Student: The target is the recombinase RecT from Pseudomonadota: MSKQSALTTLAQQLNINEGEVQSLVTNTLMKAKDGKQPTNEELITFLAIASEYRLNPLTKEIYAFANRGAIQPIVSIDGWLKIINQHPQFDGMEFVDNVAGNSSLDSVTCKIYRKDRSRPTEVTEYMAECKGVSEPWKRWPARMLRHKATIQAARYAFGLSGIVDPDEAERIQSSEEKYMGAAQTVKTTDQVAQALPYYPADGFEEQLATWQSYIDAGRATPERIIATVESKYQLSEDQKAAINALVSNEVAA

The starting binder is this nanobody: QVQLAETGGGLVQPGGARTLSCAASESLLLLNSVGWYRQAPGKPRELVAEIILSGTTKYGDSLKGRFTISRDNAANTVNLQMNNLAPEDTALYYCNAKLRTSDGTKNYWGQGTQVTVSS

Backbone model:
Amino acid sequence: MSKQSALTTLAQQLNINEGEVQSLVTNTLMKAKDGKQPTNEELITFLAIASEYRLNPLTKEIYAFANRGAIQPIVSIDGWLKIINQHPQFDGMEFVDNVAGNSSLDSVTCKIYRKDRSRPTEVTEYMAECKGVSEPWKRWPARMLRHKATIQAARYAFGLSGIVDPDEAERIQSSEEKYMGAAQTVKTTDQVAQALPYYPADGFEEQLATWQSYIDAGRATPERIIATVESKYQLSEDQKAAINALVSNEVAA
Amino acid sequence: QVQLAETGGGLVQPGGARTLSCAASESLLLLNSVGWYRQAPGKPRELVAEIILSGTTKYGDSLKGRFTISRDNAANTVNLQMNNLAPEDTALYYCNAKLRTSDGTKNYWGQGTQVTVSS
């Protein structure tokens, strides 16, 4: 309930004094807020979640990011697994994968068993709905889908709410950055991130000439061009190769 | 809701030293700022020293080196050590705490303790 109660509880859980906990939490929150002090509400919320679920900020079981200038506590996958495994009613967890004909993972079902229930809590997450554009999704889509299924199952099985996972935090932050607009960010209302359209083949070669002029002027690089276009479109491997080759063509001229 | 109580004021000879103490009704570790202000007769209230959540301290102009602020976590007090006192340091010294909320920064003030440096 109170800041003091949560501070004392967390200090006992971490086996360090209250001053050390306050310093740890303050540094965590100020880092997320670019060195600015947290509000009383932000400090209370972070302390309450950390102490409630016995989460250790030192090991990044809980951390924070700024969302529109306000601190959002984030519970990492390690923190979620801690919450699950420490719950007194937890009695096991199972996964069922649904693999499509092309060997790609289509969905994952997470089942969480409780000692006080005869039937498990089952949550299925679908790749088409969940897949994002962040580096973890590009490199480890199956792992990320399993994390989403695990976290959602835990929310239903244990009645957890108001706790943000890292993938949710990344999507909130990416949406905020896109809305606030770096000059190079494409202002698109296509909104459906997991199914970006392919870049039109018609007109692509004319567009290469335009990109070549920016590179020649020192105003762009192939890497920047690819990043900008991929915010709105999917590029084929041939299209990426053509963009990257623009530097090689300059050398020949 | 934060209540502050100052102690340690009184009469001091020039060149002397004195420690002021401020006790708080809530943990000083959880307040965005705790510190000391002073007001001499006919002058505006001015910052003497403050300490923020991170432990960073700030002092009024020309007071650093003579005055030192510290927190005593065990006693839940914020202390002001004042050295080499001069008549111009004569003032009513106030403990102050600040709490940042979504609606703005709240200031809490003690009743003040008088420090008088006799010539």
């Amino acid at each position: 309930m109170s800041k003091q109660s949560a501070l004392t509880t967390l200090a006992q859980q971490l086996n360090i004094n209250e001053g050390e906990v306050q310093s740890l939490v303050t540094n965590t929150l100020m880092k997320a807020k670019d060195g600015k002090q947290p509000t009383n509400e932000e400090l209370i919320t972070f302390l309450a979640i950390a102490s409630e679920y016995r989460l250790n900020p030192l090991t990044k079981e809980i951390y924070a990011f700024a969302n529109r200038g306000a601190i959002q506590p984030i519970v990492s996958i390690d923190g979620w697994l801690k919450i699950i495994n420490q719950h007194p009613q937890f009695d096991g967890m199972e996964f069922v994968d649904n693999v499509a004909g092309n060997s790609s993972l289509d969905s994952v079902t997470c089942k969480i068993y409780r000692k006080d229930r005869s039937r498990p809590t089952e949550v299925t997450e679908y790749m088409a709905e969940c897949k994002g554009v962040s580096e973890p999704w590009k490199r480890w889509p199956a792992r990320m889908l399993r994390h989403k299924a695990t976290i959602q199952a835990a929310r239903y099985a244990f009645g957890l709410s108001g706790i943000v996972d890292p993938d949710e935090a990344e999507r909130i932050q990416s949406s905020e950055e896109k809305y606030m607009g770096a000059a190079q960010t494409v202002k698109t209302t296509d909104q459906v991130a997991q199914a970006l359209p392919y870049y039109p083949a018609d007109g692509f070669e004319e567009q290469l000439a335009t990109w070549q002029s920016y590179i020649d002027a020192g105003r762009a690089t192939p890497e920047r061009i690819i990043a900008t276009v991929e915010s709105k479109y999917q590029l084929s491997e041939d299209q990426k190769a053509a963009i990257n080759a623009l530097v090689s063509n300059e050398v020949a001229a | 809701q934060v209540q502050l109580a100052e102690t340690g004021g009184g009469l001091v000879q020039p060149g002397g030293a004195r420690t002021l103490s401020c006790a708080a009704s809530e943990s000083l570790l959880l307040l965005n700022s705790v510190g000391w202000y002073r007001q001499a007769p006919g002058k505006p209230r001015e910052l003497v020293a403050e300490i923020i959540l991170s432990g960073t301290t700030k002092y009024g102009d020309s007071l650093k080196g003579r005055f030192t602020i510290s927190r005593d976590n065990a006693a839940n007090t914020v202390n002001l050590q004042m050295n080499n006192l001069a008549p111009e340091d004569t003032a009513l010294y106030y403990c102050n705490a600040k709490l940042r909320t979504s609606d703005g920064t709240k200031n809490y003030w003690g009743q003040g303790t008088q420090v008088t440096v006799s010539s």

With residues numbered sequentially along each chain, how does it sit?

Tutor: Every structure and binding effect here is computed, not measured. The nanobody lies against target helices and the loop from Gln37 to Thr39. CDR1 reaches from the target's Lys3 and Leu7 past Gln22 to that loop, CDR2 meets Met30 and Gln37, and CDR3 meets Asn40 and Glu41.

Student: Round one puts tryptophan in place of the binder's Thr101, in CDR3, which only grazes the target's Thr39 and Glu41. What happens?

Tutor: The modelled interaction gets stronger, and this becomes the working design. The pose shifts, and Trp101 rests against the target's Asn40, Glu41 and Ile44. Its broad ring probably covers surface that threonine cannot reach.

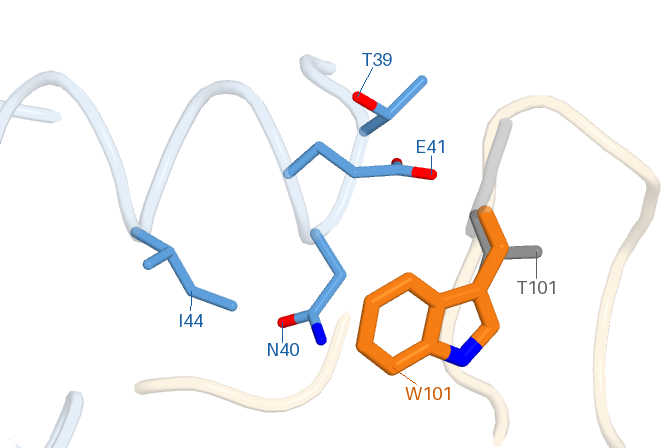
Tryptophan in place of Thr101 (old side chain gray, new orange), with target Thr39, Asn40, Glu41 and Ile44 in blue. Dashes in these pictures mark polar contacts in a single prediction; the text counts only contacts that most of the models share.

Student: What about isoleucine in place of Leu29, in CDR1? The leucine touches the target's Glu18, Gly19 and Gln22, and its backbone hydrogen-bonds to Gln22.

Tutor: Computed binding goes up, so Ile29 joins Trp101 in the working design. In an adjusted pose, it keeps both kinds of contact with Gln22 and trades Glu18 and Gly19 for the target's Leu7. Branching nearer the backbone may suit this spot.

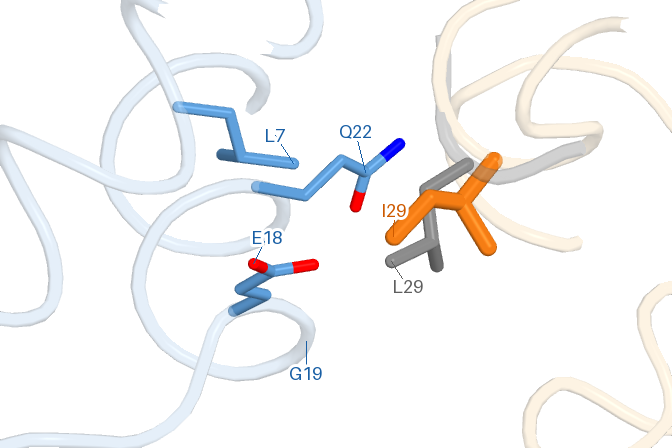
Isoleucine in place of Leu29, with target Leu7, Glu18, Gly19 and Gln22.

Student: And leucine in place of Ser54, the CDR2 residue lying against the target's Met30?

Tutor: That underperforms in silico, so serine stays. Leu54 reaches the target's Thr26 and Asn27 as well as Met30, while binder Ile29 gains Glu18 and binder Leu53 gains Thr26. However, Leu53 loses its backbone hydrogen bond to the target's Gln37, which may outweigh the added packing.

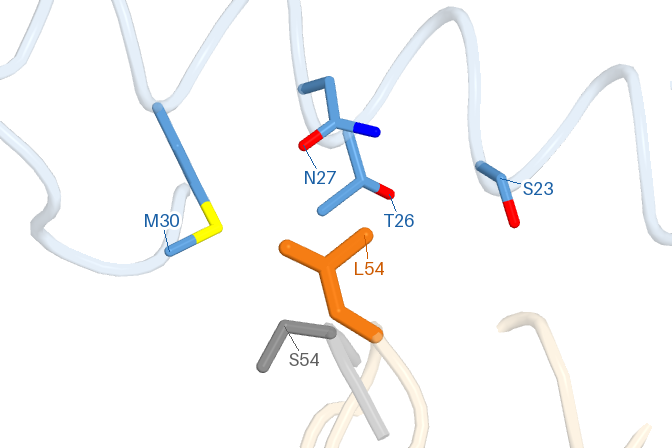
Leucine in place of Ser54, with target Ser23, Thr26, Asn27 and Met30.

Student: In CDR1, Leu30 nestles against the target's Lys3 and Leu7, with a backbone hydrogen bond to Lys3. How does tyrosine fare in its place?

Tutor: It is predicted to bind far more weakly. No reliable pose emerges, so there are no contacts to read. The ring and its hydroxyl may be too bulky or polar here.

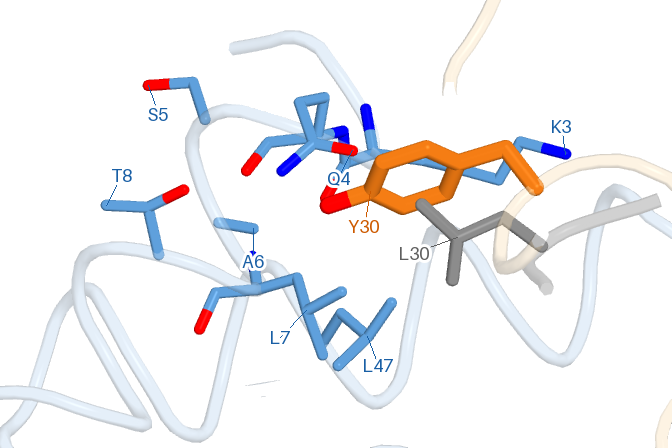
Tyrosine in place of Leu30, overlaid on the earlier pose, with target Lys3 through Thr8 and Leu47.

Student: And alanine in place of that same Leu30?

Tutor: Computed binding drops sharply, again without a trustworthy pose. A methyl group presumably cannot supply leucine's hydrophobic contact with the target's Leu7. The working design keeps Leu30.

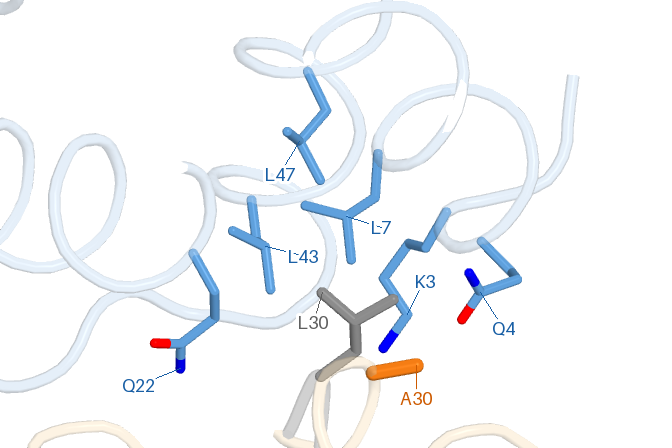
Alanine in place of Leu30, overlaid on the earlier pose, with target Lys3, Leu7, Leu43 and Leu47.

Student: What does threonine do in place of Ile29, which contacts the target's Leu7 and Gln22?

Tutor: The modelled interaction is about the same, and Ile29 remains. The pose moves, and Thr29 gives up Leu7 but keeps the packing and backbone hydrogen bond at Gln22. So Leu7 looks dispensable for this position. Threonine and isoleucine both branch at the beta carbon, unlike leucine, so shape may matter more than hydrophobicity.

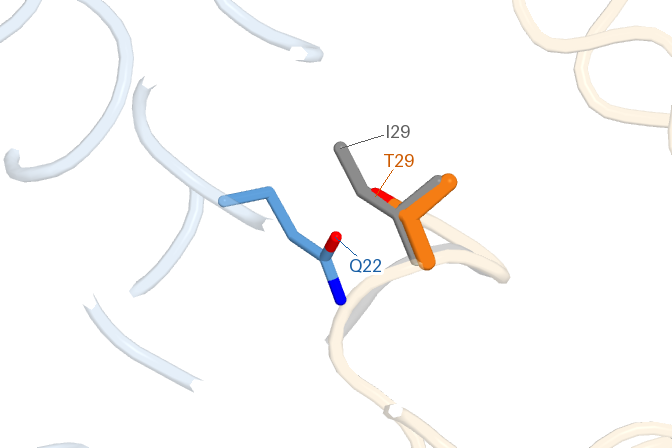
Threonine in place of Ile29, with target Gln22.

Student: Asn32, in CDR1, hydrogen-bonds through its backbone to the target's Gln37 and through its side chain to the backbone of Pro38. What about threonine in its place?

Tutor: This mutation is predicted to destabilize the complex greatly, and is dropped. The binder repositions, leaving Thr32 without lasting contact with the target. Binder Ile29 picks up Glu18, but binder Leu99 leaves Asn40. Threonine is probably too short to stand in for the amide.

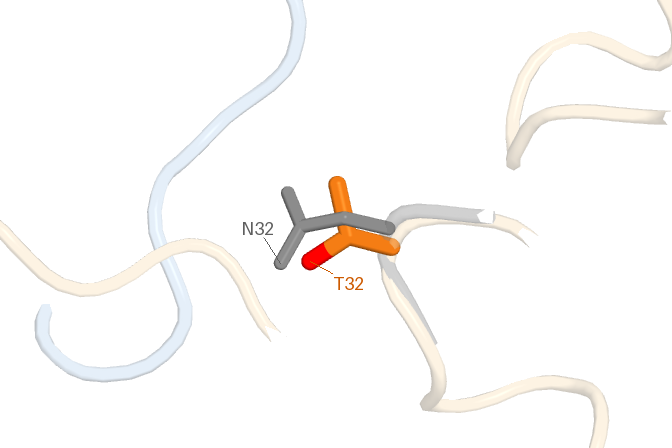
Threonine in place of Asn32, with no target residue near enough to be drawn.

Student: And phenylalanine in place of Arg100, in CDR3, whose backbone pairs with that of the target's Asn40?

Tutor: The variant badly underperforms in silico and has no dependable pose, so arginine stays. The contacts don't explain this, since phenylalanine could in principle make the same backbone bond.

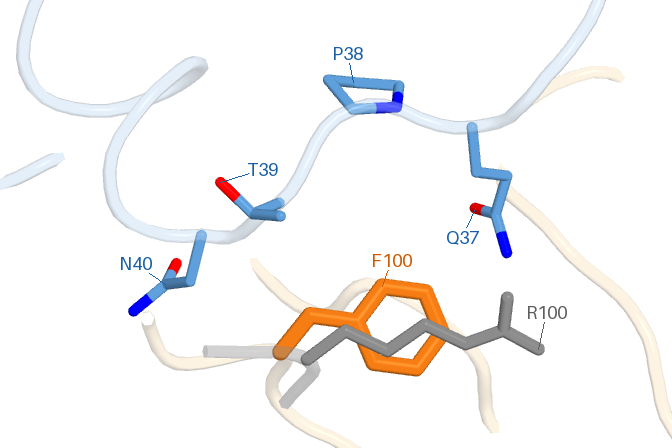
Phenylalanine in place of Arg100, overlaid on the earlier pose, with target Gln37 through Asn40.

Student: Next door, Leu99 leans on the target's Asn40. What follows from tyrosine in its place?

Tutor: The modelled interaction gets much weaker, and leucine is kept. Tyr99 still touches Asn40, and binder Arg100 gains Thr39, but the pose changes. Hydrogen bonds disappear from binder Ser27 to Gln4 and from the backbone of binder Asn32 to Gln37. The larger ring may tilt CDR1 off its partners.

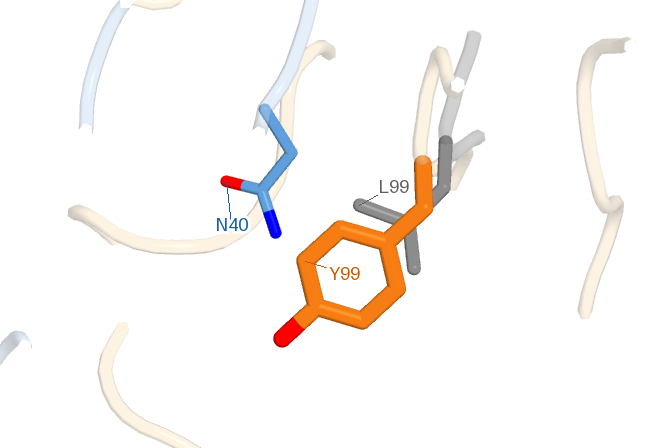
Tyrosine in place of Leu99, with target Asn40.

Student: How about phenylalanine in place of Leu30, against the target's Lys3 and Leu7?

Tutor: Computed binding goes down, though less than with tyrosine or alanine. In a shifted pose, Phe30 touches Lys3, Leu7 and Leu47, and its backbone bonds to Asn40 instead of Lys3. Binder Glu26 gains a salt bridge to Lys3, binder Asn32 a hydrogen bond to Asn40, and binder Asn73 contact with Gly19. Yet binder Ser27 and Ile29 lose their hydrogen bonds to Gln4 and Gln22. The site seems to want a hydrophobic group of leucine's size, so Leu30 stays.

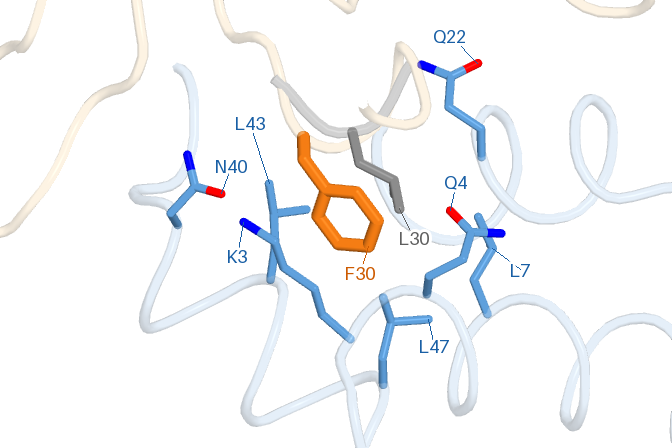
Phenylalanine in place of Leu30, with target Lys3, Gln4, Leu7, Gln22, Asn40 and Leu47.

Student: What of glycine in place of Asn32, the partner of the target's Gln37 and Pro38?

Tutor: It is predicted to bind much more weakly, with no convincing pose, and is set aside. Like threonine, glycine lacks the amide that reaches Pro38, and it may also loosen CDR1.

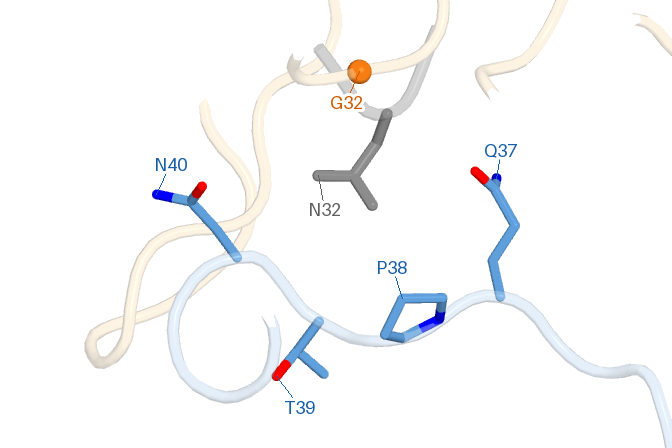
Glycine in place of Asn32, overlaid on the earlier pose, with target Gln37 through Asn40.

Student: Ser27, in CDR1, hydrogen-bonds to the target's Gln4. How does glutamate do in its place?

Tutor: Computed binding falls steeply, so Ser27 remains. The binder shifts, and Glu27 lies against the target's Ser5 and Ala6, hydrogen-bonding to the backbone of Ala6 and Leu7. Binder Asn73 gains a hydrogen bond to Gln22, but binder Ile29 loses its own, and binder Leu30 leaves Lys3. The longer, charged side chain seems to pull CDR1 out of register.

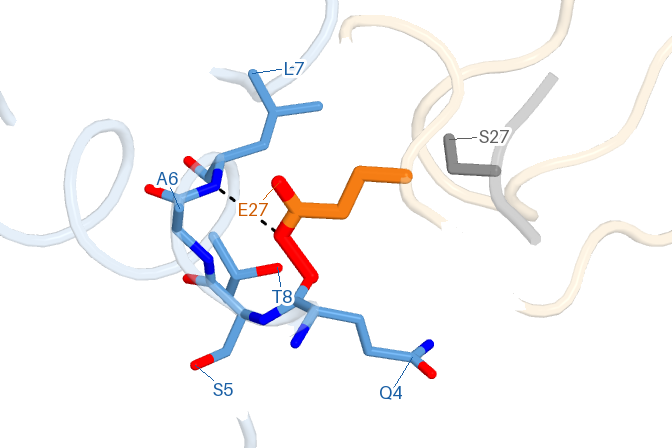
Glutamate in place of Ser27, with target Gln4 through Thr8.

Student: Suppose threonine returns in place of Trp101, which covers the target's Asn40, Glu41 and Ile44?

Tutor: That is predicted to destabilize the complex severely, and no credible pose remains. Trp101 stays, as its packing appears central. This variant is just the starting design plus Ile29, so isoleucine's benefit may depend on the tryptophan.

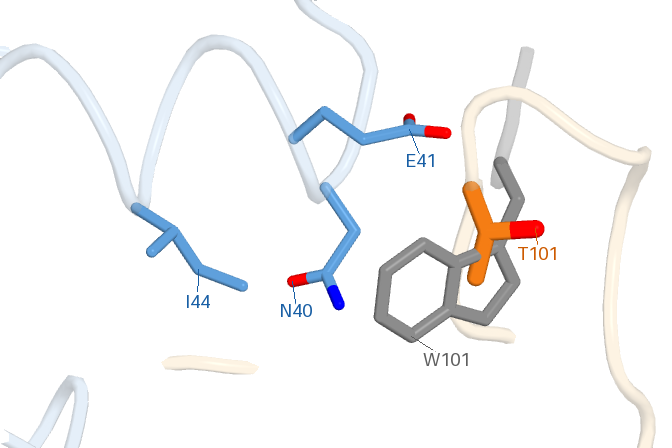
Threonine in place of Trp101, overlaid on the earlier pose, with target Asn40, Glu41 and Ile44.

Student: And phenylalanine in place of Leu53, in CDR2? The leucine touches the target's Gln37 and Pro38, with backbone hydrogen bonds to Gln22 and Gln37.

Tutor: The modelled interaction becomes far weaker, and the mutation is not kept. Phe53 adds the target's Thr26 and Leu43 and holds Gln37 and Pro38, but loses the bond to Gln22. As the pose shifts, binder Ser27 loses Gln4, binder Asn32 its backbone bond to Gln37, and binder Leu99 its contact with Asn40. The ring probably fits only by displacing the other loops.

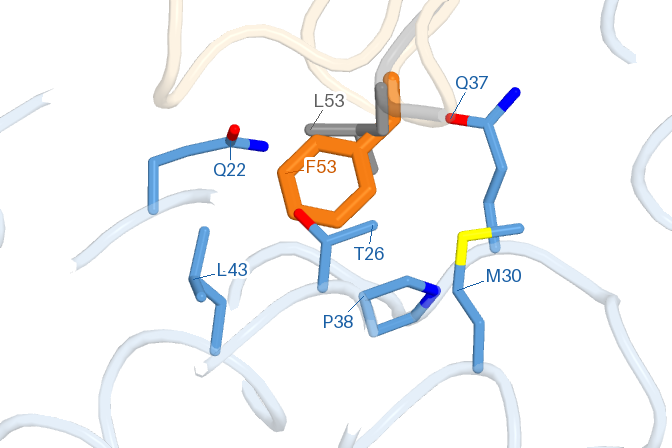
Phenylalanine in place of Leu53, with target Gln22, Thr26, Met30, Gln37, Pro38 and Leu43.

Student: Which design comes out best?

Tutor: The one with Ile29 and Trp101. It far outperforms the start in silico, though its predicted interface is only moderately confident: QVQLAETGGGLVQPGGARTLSCAASESLILLNSVGWYRQAPGKPRELVAEIILSGTTKYGDSLKGRFTISRDNAANTVNLQMNNLAPEDTALYYCNAKLRWSDGTKNYWGQGTQVTVSS

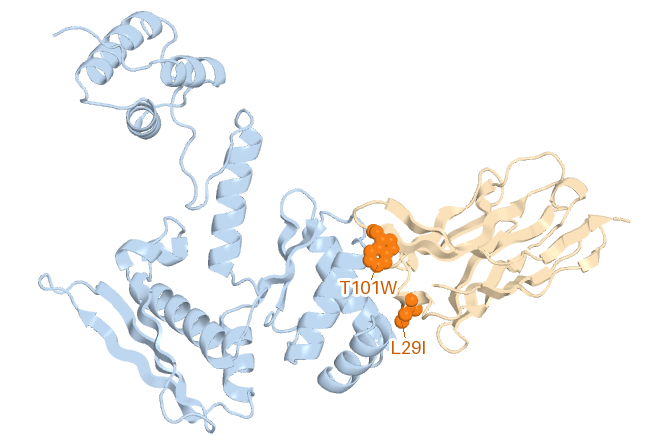
The final complex, target pale blue and binder pale orange, with changed side chains as orange spheres.

Student: So what does this target want from a binder?

Tutor: The predictions favor tryptophan at binder position 101, over the target's Asn40, Glu41 and Ile44, and a beta-branched residue at 29, beside Gln22. They favor leucine at 30, 53 and 99, asparagine at 32 for the target's Gln37 and Pro38, serine at 27 and 54, and arginine at 100.

They disfavor aromatic rings at 30, 53, 99 and 100, shrinking 30, 32 or 101, and longer side chains at 27 or 54. Extra packing tends not to pay in these models when it costs hydrogen bonds to the target's Gln4, Gln22 or Gln37.